# An antibody Fv against a bacterial nucleotidyl transferase domain

The surface covered by this antibody combined an N-terminal helix, a short helix with its following loop, and a strand near the C-terminus. It belonged to a bacterial polymerase nucleotidyl transferase domain-containing protein.

Target sequence: MIDVEKEIQSIADQIIEKYRPEKIILFGSAARGEFTPDSDVDLLIVKKNTPLYGIDRMRELRKLIKRRISADFLVYRPEEMEKRLQMGDPFLRAILAEGKVLYG

Starting design: VH: QVQLVQSGAEVKKPGASVKVSCKAFGYTDTNVEIHWVRQAPGQGLEWVGWILMNAGSTRYAQKFQGRVTMTRDTSISTAYMELSRLRSDDTAVYYCARKPLNSVVGADSWGQGTMVTVSS VL: DIQMTQSPSSVSASVGDRVTIACQASQYISRSLNWYQQRPGKAPQLLIYAASRLQSGVPSRFSGSGSGTDFTLTINSLQPEDFATYYCQQSVLFTATFGGGTKLEIK

Modelled complex:
Amino acid sequence: MIDVEKEIQSIADQIIEKYRPEKIILFGSAARGEFTPDSDVDLLIVKKNTPLYGIDRMRELRKLIKRRISADFLVYRPEEMEKRLQMGDPFLRAILAEGKVLYG
Amino acid sequence: QVQLVQSGAEVKKPGASVKVSCKAFGYTDTNVEIHWVRQAPGQGLEWVGWILMNAGSTRYAQKFQGRVTMTRDTSISTAYMELSRLRSDDTAVYYCARKPLNSVVGADSWGQGTMVTVSS
Amino acid sequence: DIQMTQSPSSVSASVGDRVTIACQASQYISRSLNWYQQRPGKAPQLLIYAASRLQSGVPSRFSGSGSGTDFTLTINSLQPEDFATYYCQQSVLFTATFGGGTKLEIK
């Protein structure tokens, strides 16, 4: 039986150690403490010096991180995040307002 | 600045319930956890649980599961903690504390505490 | 649940002394540790978060260190207002567990 909270912490710790991001934010249902067997764990990661395309960033992380639960990684460069916030991106605004900061 | 004001002291008999309120001033953001922490006379701090003000989601310490209920009313920026089937070892000061979601900072504002005395 | 073991349970010291308080977690918590000060009859107040970051308004004589499972709070050059009880607290994800407290008394 997988302890989802311990697994989220394990994923976060591995990202801090191996990826060296600027910030990690837990969002979605997991940030509200609402775990179900079918729930994905959603993490926003802010990282300098990443590949150009988001899919490549996600692949890079998946190679570095050992995980026992489904986790989705959304990776932004700091400047990309600032630009989207200035443009009023409602999804990113929601993550920053309602997400639980785990690191940074 | 942020201020949390709690309801007044309560004296209860064993088997009764108590409901403590915690009203927030100085902010309107609902993206905060309101934590409840108690302290029996002469003892340390004991975490009871939290409620997320925006969604109403709760998490309780295992010791209190089944006896505690946390609720909130966002229209008046108030959180509530109800503890049922009281016994003498529930005598304590009950604090509320605010923890924002958007930072790794700990509980940055605390209520003044509510003394709950359980005696026959 | 994560258990926090705090030592010593009490310490007597004089104004001007240096005091170190230890806190140990039962499992790895990275830097997710806070320190609180509680004066008699008052609510706790946050001193340090993320193991080593000083809360706004906290004097620089307070410092925190550690990562993983072993953490310390250091108070340099004790002042009369520092005689209080100190608590560590883990803040990993969705739970919060306090250490047993360290009462700092005037010698």
């Amino acid at each position: 039986m997988i302890d989802v909270e311990k697994e989220i912490q394990s994923i976060a710790d591995q990202i801090i150690e191996k990826y060296r991001p600027e910030k990690i934010i837990l969002f979605g249902s997991a940030a509200r403490g609402e775990f179900t067997p079918d729930s994905d764990v959603d993490l926003l990661i802010v990282k300098k010096n990443t590949p150009l395309y988001g899919i490549d960033r996600m692949r890079e992380l998946r190679k570095l991180i050992k995980r026992r639960i489904s986790a989705d990684f959304l990776v932004y460069r700091p400047e990309e995040m600032e630009k989207r916030l200035q443009m009023g991106d409602p999804f990113l605004r929601a993550i920053l307002a309602e997400g639980k900061v785990l690191y940074g | 600045q942020v201020q949390l004001v709690q309801s007044g002291a309560e004296v209860k008999k064993p088997g009764a319930s108590v409901k403590v309120s915690c009203k927030a001033f100085g902010y309107t953001d609902t993206n905060v956890e309101i934590h409840w922490v108690r302290q029996a006379p002469g003892q340390g701090l004991e975490w009871v649980g939290w409620i997320l003000m925006n969604a109403g989601s709760t998490r309780y310490a295992q010791k209190f599961q089944g006896r505690v209920t946390m609720t909130r009313d966002t229209s008046i920026s108030t959180a509530y903690m109800e503890l049922s089937r009281l016994r003498s070892d529930d005598t304590a000061v009950y604090y509320c504390a605010r923890k924002p979601l958007n930072s790794v900072v700990g509980a940055d504002s605390w209520g003044q505490g509510t003394m709950v005395t359980v005696s026959s | 649940d994560i258990q926090m073991t705090q030592s010593p349970s009490s310490v007597s010291a004089s104004v001007g002394d240096r005091v170190t308080i230890a806190c140990q977690a039962s499992q790895y918590i990275s830097r997710s540790l806070n320190w609180y000060q509680q004066r008699p009859g008052k609510a706790p107040q946050l001193l340090i978060y993320a193991a080593s970051r000083l809360q706004s308004g906290v004097p620089s004589r307070f410092s925190g260190s550690g990562s993983g499972t072993d953490f310390t709070l250091t108070i340099n050059s004790l002042q009369p207002e520092d005689f209080a009880t100190y608590y560590c607290q883990q803040s990993v994800l969705f739970t919060a567990t306090f250490g047993g407290g360290t009462k700092l008394e005037i010698k």

Every structure here, and every gain, loss or lack of change, was a computational estimate rather than a measurement. Numbering is sequential along each chain. Antibody residues carry a VH or VL label, and unlabelled residues are the target's.

At the outset, CDR-L3 lay against the N-terminal helix, CDR-H2 covered Arg32, and CDR-H1 and CDR-H3 met the stretch from Ala97 to Tyr103. Each mutant was built on and compared with the working design, the best found up to that point.

## CDR-L3 and the neighbouring VH loops

Mutant 1 combined VH Leu101 to Pro, VL Val92 to Leu and VL Phe94 to Tyr. VH Leu101 had rested on Glu98 and Lys100 and formed a backbone hydrogen bond with Val101. VL Val92 had touched Gln9, while VL Phe94 sat among Glu5, Leu26, Gly33 and Phe35. Computed binding went down sharply, and no reliable pose emerged. Proline lacks an amide hydrogen and restricts the backbone, so it may have disrupted the pairing with Val101, though either VL mutation could have contributed.

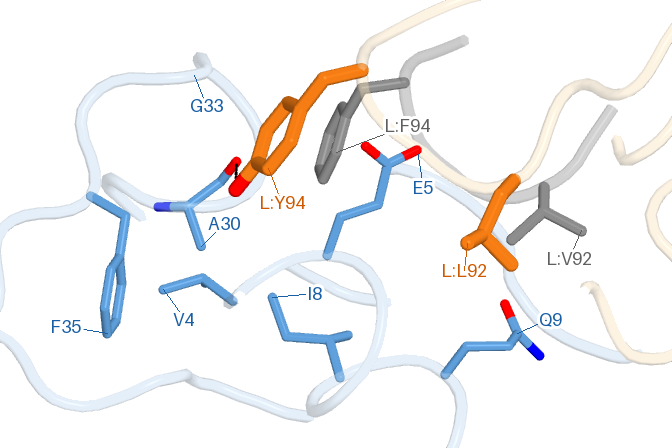
VL Phe94 to Tyr and VL Val92 to Leu near Glu5, Gln9 and Phe35, with old side chains gray, new ones orange and target residues blue. In every panel, a dashed line is a polar contact in that particular model; a bond that most other predictions lack is treated as absent in the text.

Mutant 2 changed VH Asn54 to Ser and VL Leu93 to Tyr. The asparagine had grazed Glu98; the leucine had contacted Glu5, Ile8, Gln9 and Leu102, with its backbone bonded to Lys100. This mutant scored above the start and became the working design. The serine made no lasting contact, but the tyrosine lay against Gln9, Ala12 and Leu102, kept the backbone bond and hydrogen-bonded to Asp13. VH Asn31 also gained a bond to the Gly99 backbone. Tyrosine plausibly suited this site by covering nonpolar surface while extending a hydroxyl to a carboxylate.

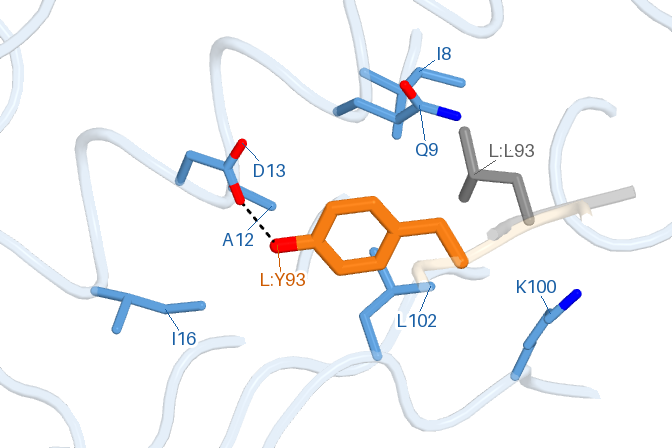
VL Leu93 to Tyr beside Gln9, Ala12, Asp13 and Leu102.

Mutant 3 carried VH Asn31 to Thr, VH Ser57 to Tyr and VH Arg59 to His. The asparagine had bonded to the Ala97 and Gly99 backbone, the serine to the Arg32 backbone, and the arginine had formed a salt bridge with Glu5. The mutant underperformed badly in silico. In a shifted pose, the tyrosine and histidine both hydrogen-bonded to Glu5, the threonine had no stable partner, and VL Tyr93 lost its bond to Lys100. The new contacts apparently could not replace the backbone bonds and charge pair.

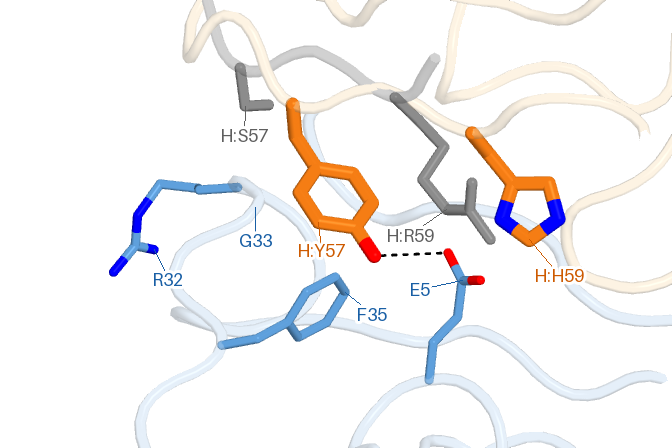
VH Ser57 to Tyr and VH Arg59 to His near Glu5, Arg32 and Phe35.

## CDR-H3 and the C-terminal strand

In mutant 4, the mutations were VH Asp29 to Phe, at a position without stable contact, and VH Ser103 to Thr, at one that brushed Val101. It scored far below the working design. Neither position changed its contacts, leaving the drop largely unexplained, although VH Asn31 lost its packing against Ala97 and its bond to Gly99.

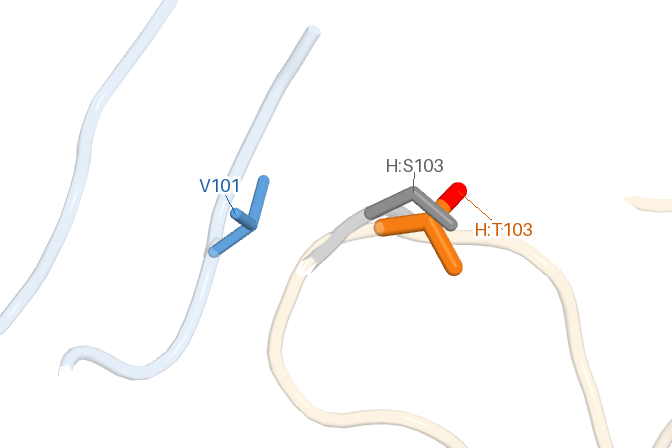
VH Ser103 to Thr next to Val101.

Mutant 5 paired VH Val104 to Tyr with VL Tyr93 to Phe. The valine had rested on Val101 and Tyr103, and VL Tyr93 had bonded to Asp13. Computed binding went down. VH Tyr104 reached additionally to Leu102 and Gly104, while VL Phe93 kept the ring's packing without the Asp13 bond. VH Asn31 lost its Gly99 bond too, suggesting that broader packing did not make up for lost polar contacts.

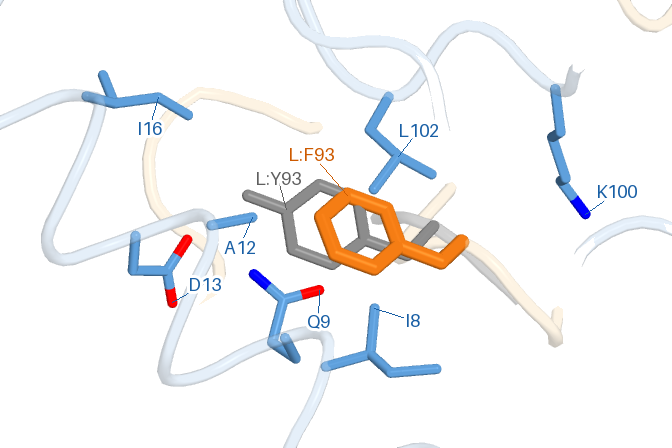
VL Tyr93 to Phe beside Gln9, Ala12 and Asp13.

## The Arg32 patch and the N-terminal helix

Mutant 6 introduced VH Leu52 to Tyr and VH Ser57 to Gln, replacing a leucine that leaned on Arg32 and a serine bonded to its backbone. It scored well below the working design. The tyrosine traded Arg32 for a hydrogen bond to the Glu98 backbone, and the glutamine touched Arg32 without bonding to it. The smaller originals probably fitted this patch more closely.

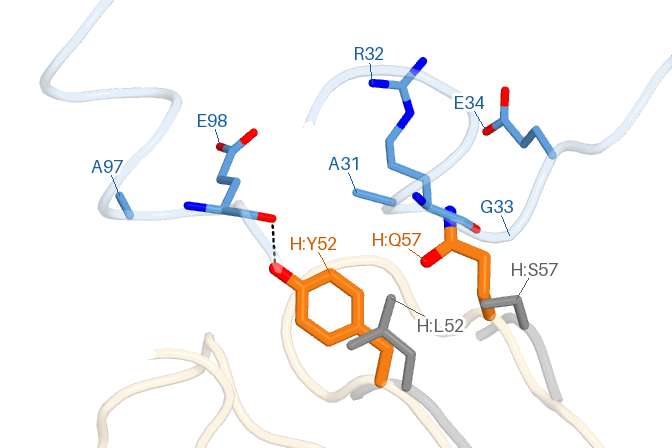
VH Leu52 to Tyr and VH Ser57 to Gln around Arg32 and Glu98.

Mutant 7 joined VH Ser103 to Thr, at the fringe of Val101, with VL Tyr93 to Leu, at the contact with Ala12 and Asp13. It underperformed in silico. The threonine still only brushed Val101, while the leucine returned to Glu5 and Ile8. Giving up Ala12 and the Asp13 bond seemed the likelier cost.

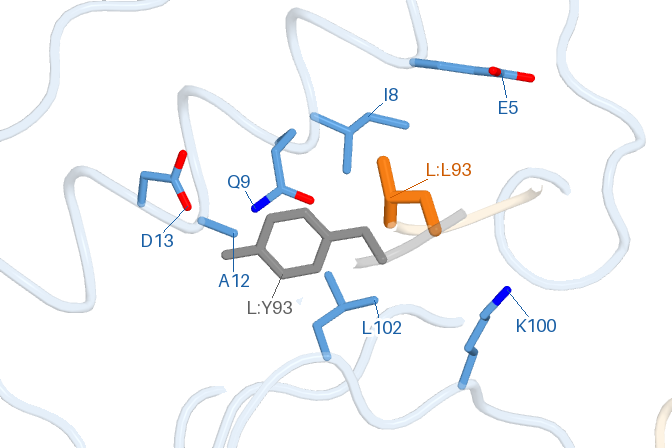
VL Tyr93 to Leu among Glu5, Ile8, Ala12 and Asp13.

Mutant 8 made the changes VH Leu52 to Tyr and VL Ser30 to Phe. The leucine had touched Arg32, whereas the serine had no regular partner. Computed binding went down steeply. The pose was too uncertain to interpret, but the tyrosine shared with mutant 6 hinted that VH position 52 disfavored a large ring.

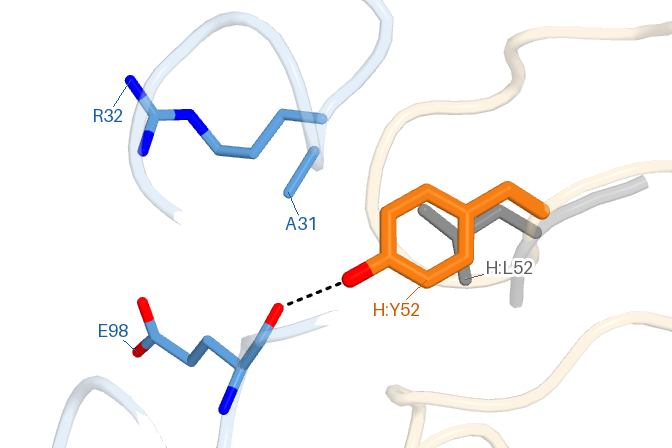
VH Leu52 to Tyr near Ala31, Arg32 and Glu98.

Mutant 9 combined VH Trp50 to Asp and VH Ala55 to Gln. Only the alanine had consistently touched the target, at Arg32. The result scored far below the working design and could not be placed with confidence. Exchanging a large aromatic for a small acid may have undermined CDR-H2, or the glutamine may have crowded Arg32.

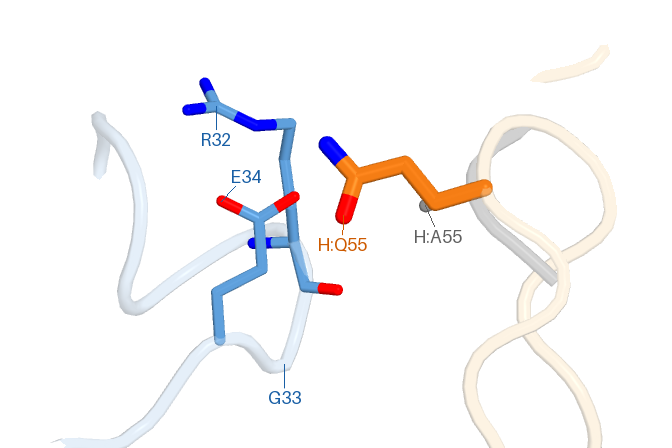
VH Ala55 to Gln near Arg32, Gly33 and Glu34, with the mutant laid onto the earlier design's pose.

Mutant 10 altered adjacent rings, VL Tyr93 to Phe and VL Phe94 to Leu. The former had bonded to Asp13, and the latter had nestled among Glu5, Ile8, Gln9, Leu26 and Phe35. In silico it underperformed by a wide margin, with no dependable pose. Beyond the missing hydroxyl, leucine perhaps filled the largely nonpolar site less completely.

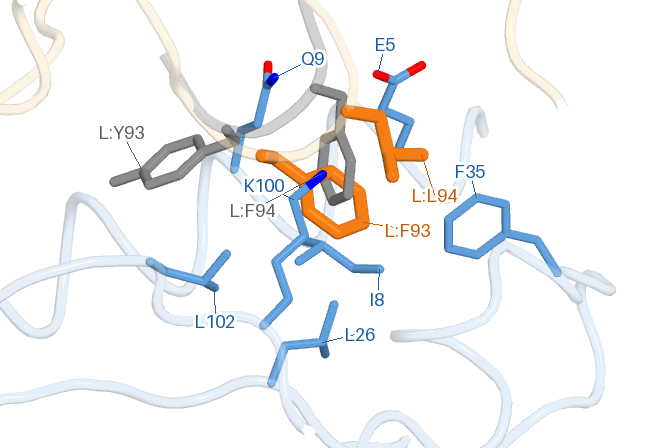
VL Tyr93 to Phe and VL Phe94 to Leu near Ile8, Leu26 and Phe35.

Mutant 11 brought together VH Ala55 to Tyr, VH Ser103 to Val and VL Phe94 to Trp. These positions had respectively touched Arg32, skimmed Val101 and occupied the site around Leu26. Computed binding went down heavily. No trustworthy pose was available, but every side chain had grown, making crowding a possible cause.

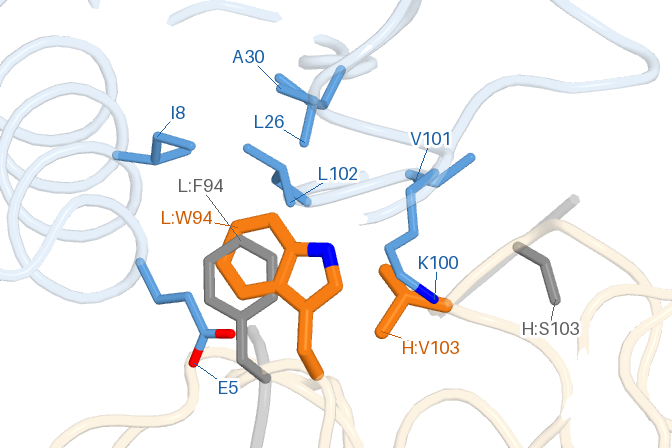
VL Phe94 to Trp and VH Ser103 to Val with Ile8, Leu26 and Val101.

Mutant 12 changed VH Asn31 to Asp, at the backbone bonds to Ala97 and Gly99, and VH Leu52 to Ile, against Arg32. It scored much lower than the working design, and its pose was unresolved. Aspartate's side chain cannot donate asparagine's hydrogen bonds and might have repelled Glu98, though the effect of isoleucine's branching could not be separated out.

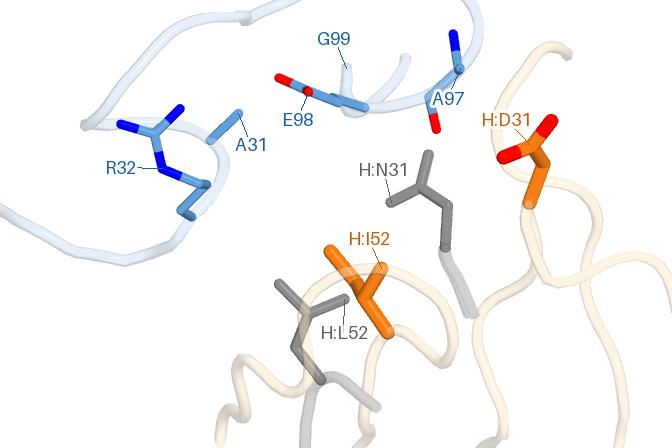
VH Asn31 to Asp and VH Leu52 to Ile near Arg32, Ala97, Glu98 and Gly99.

## The rim of the interface

Mutant 13 carried VH Ser103 to Thr, VH Gly106 to Pro and VL Ser32 to Lys. Apart from VH Ser103 grazing Val101, none had held a steady contact. It outperformed the working design in silico, and all three mutations were kept. The lysine hydrogen-bonded to the Leu102 backbone, while the VH mutations added no contacts. Lysine's reach may have helped, as might a CDR-H3 stiffened by proline, but neither was tested alone.

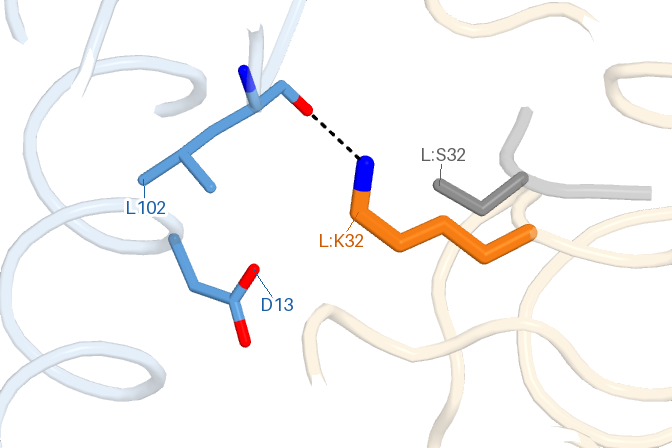
VL Ser32 to Lys with Asp13 and Leu102.

Mutant 14 paired VH Pro100 to Asn, which had no stable target partner, with VL Val92 to Pro, which had rested on Gln9. Computed binding went up, making this the working design. The asparagine also lacked a partner and the new proline merely skimmed Gln9, so their contacts did not explain the gain. Altered loop shape was one possibility.

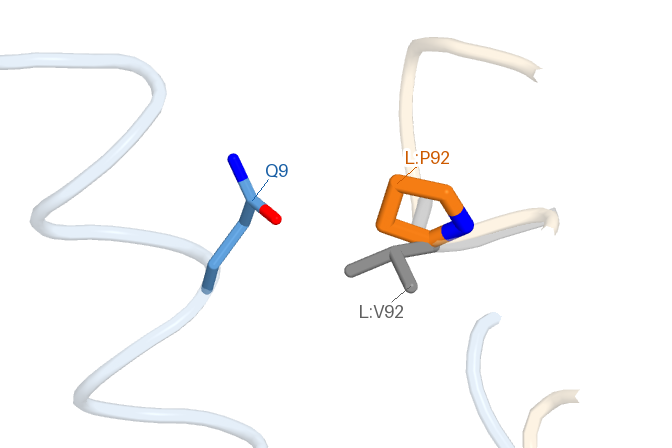
VL Val92 to Pro beside Gln9.

## Around target Lys100

Mutant 15 introduced VH Leu101 to Lys and VL Tyr93 to Leu. VH Leu101 had lain against Lys100 while pairing with the Val101 backbone, and the tyrosine had bonded to Asp13. It scored far below the working design. The new lysine added bonds to the Ala31 and Glu98 backbone, but Asp13 lost both the tyrosine and a salt bridge that VL Lys32 had by then formed. Those losses, and perhaps a positive charge placed beside Lys100, likely outweighed the additions.

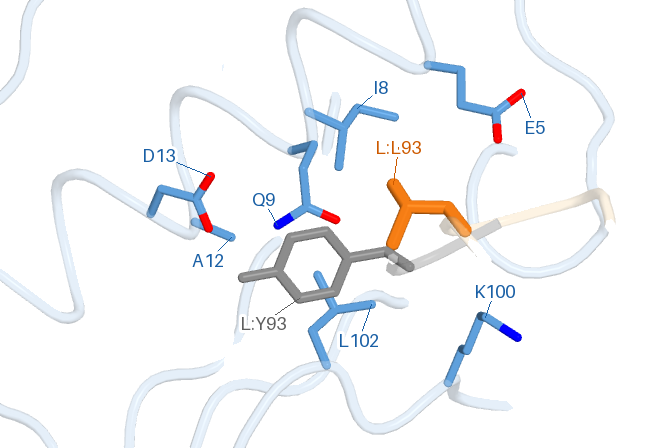
VL Tyr93 to Leu near Glu5, Asp13 and Lys100.

Mutant 16 combined VH Ser57 to Asp, at the bond to the Arg32 backbone, with VH Leu101 to Val, against Lys100. Computed binding went down markedly. The valine preserved the leucine's contacts, and VH Asn102 gained bonds to the Leu96 and Gly99 backbone. The aspartate touched Arg32 and Gly33 without serine's hydrogen bond, a loss shared with mutants 3 and 6 and therefore a plausible contributor.

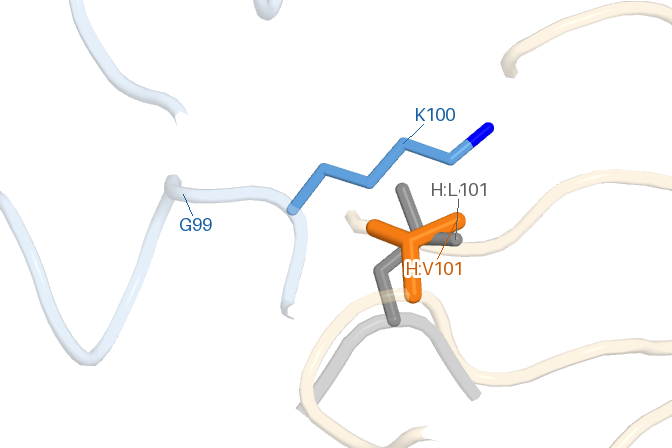
VH Leu101 to Val beside Gly99 and Lys100.

Mutant 17 changed VH Asn31 to Lys and VH Glu33 to Thr. The asparagine had bonded to Ala97 and Gly99, and the glutamate had formed a salt bridge with Lys100. It underperformed severely in silico and gave no credible pose. Threonine could not supply the charge, and lysine was probably too long to reproduce the backbone bonds.

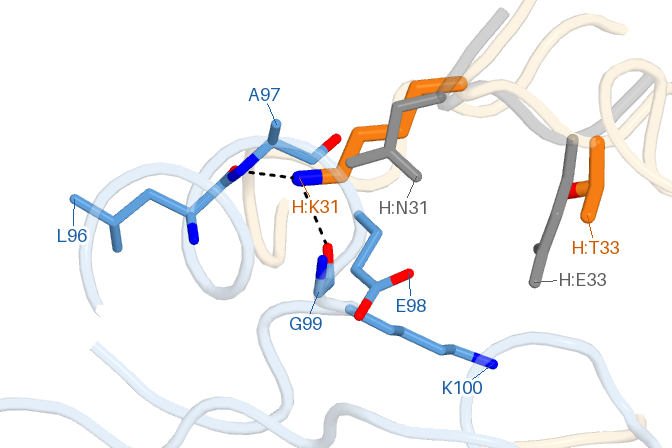
VH Asn31 to Lys and VH Glu33 to Thr near Ala97, Gly99 and Lys100.

## The whole interface

Mutant 14 was the best design overall, with computed binding far above the start. It carried VH Asn54 to Ser, VH Pro100 to Asn, VH Ser103 to Thr, VH Gly106 to Pro, VL Ser32 to Lys, VL Val92 to Pro and VL Leu93 to Tyr, and its interface was predicted with confidence.

Final design: VH: QVQLVQSGAEVKKPGASVKVSCKAFGYTDTNVEIHWVRQAPGQGLEWVGWILMSAGSTRYAQKFQGRVTMTRDTSISTAYMELSRLRSDDTAVYYCARKNLNTVVPADSWGQGTMVTVSS VL: DIQMTQSPSSVSASVGDRVTIACQASQYISRKLNWYQQRPGKAPQLLIYAASRLQSGVPSRFSGSGSGTDFTLTINSLQPEDFATYYCQQSPYFTATFGGGTKLEIK

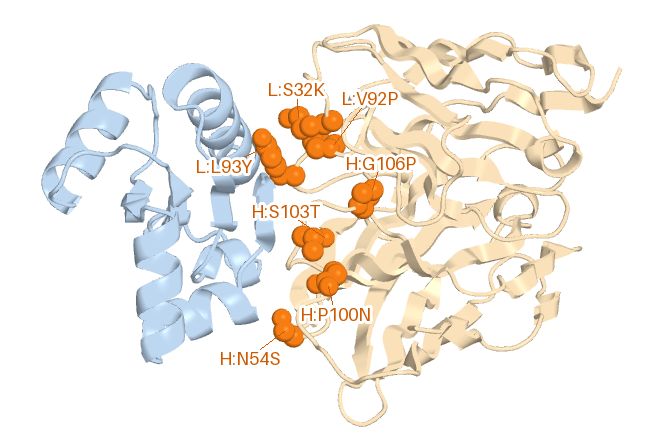
The final complex, with the target pale blue, the binder pale orange and side chains that differ from the start as orange spheres.

Along the N-terminal helix, the predictions favored aromatic packing bordered by polar partners: VL Phe94 against Ile8 and Leu26, VL Tyr93 and VL Lys32 meeting Asp13, and VH Arg59 paired with Glu5. Around the C-terminal strand, they favored a neutral amide at VH Asn31, an acid at VH Glu33 facing Lys100, and aliphatic side chains at VH Leu101 and VH Val104, with the backbone pairing to Val101 intact. At Arg32, they favored the modest bulk of VH Leu52 and VH Ala55 and the short hydroxyl of VH Ser57.

They disfavored mutants that enlarged those CDR-H2 residues, replaced VL Phe94 or VH Asn31, or removed the hydroxyl of VL Tyr93, even when other contacts appeared in exchange. Because mutations always came in groups, these preferences remained inferences. Overall, the predictions favored preserving the hydrogen bonds to the target's backbone, giving Asp13 polar partners and exploring lightly engaged positions in the CDR3 loops.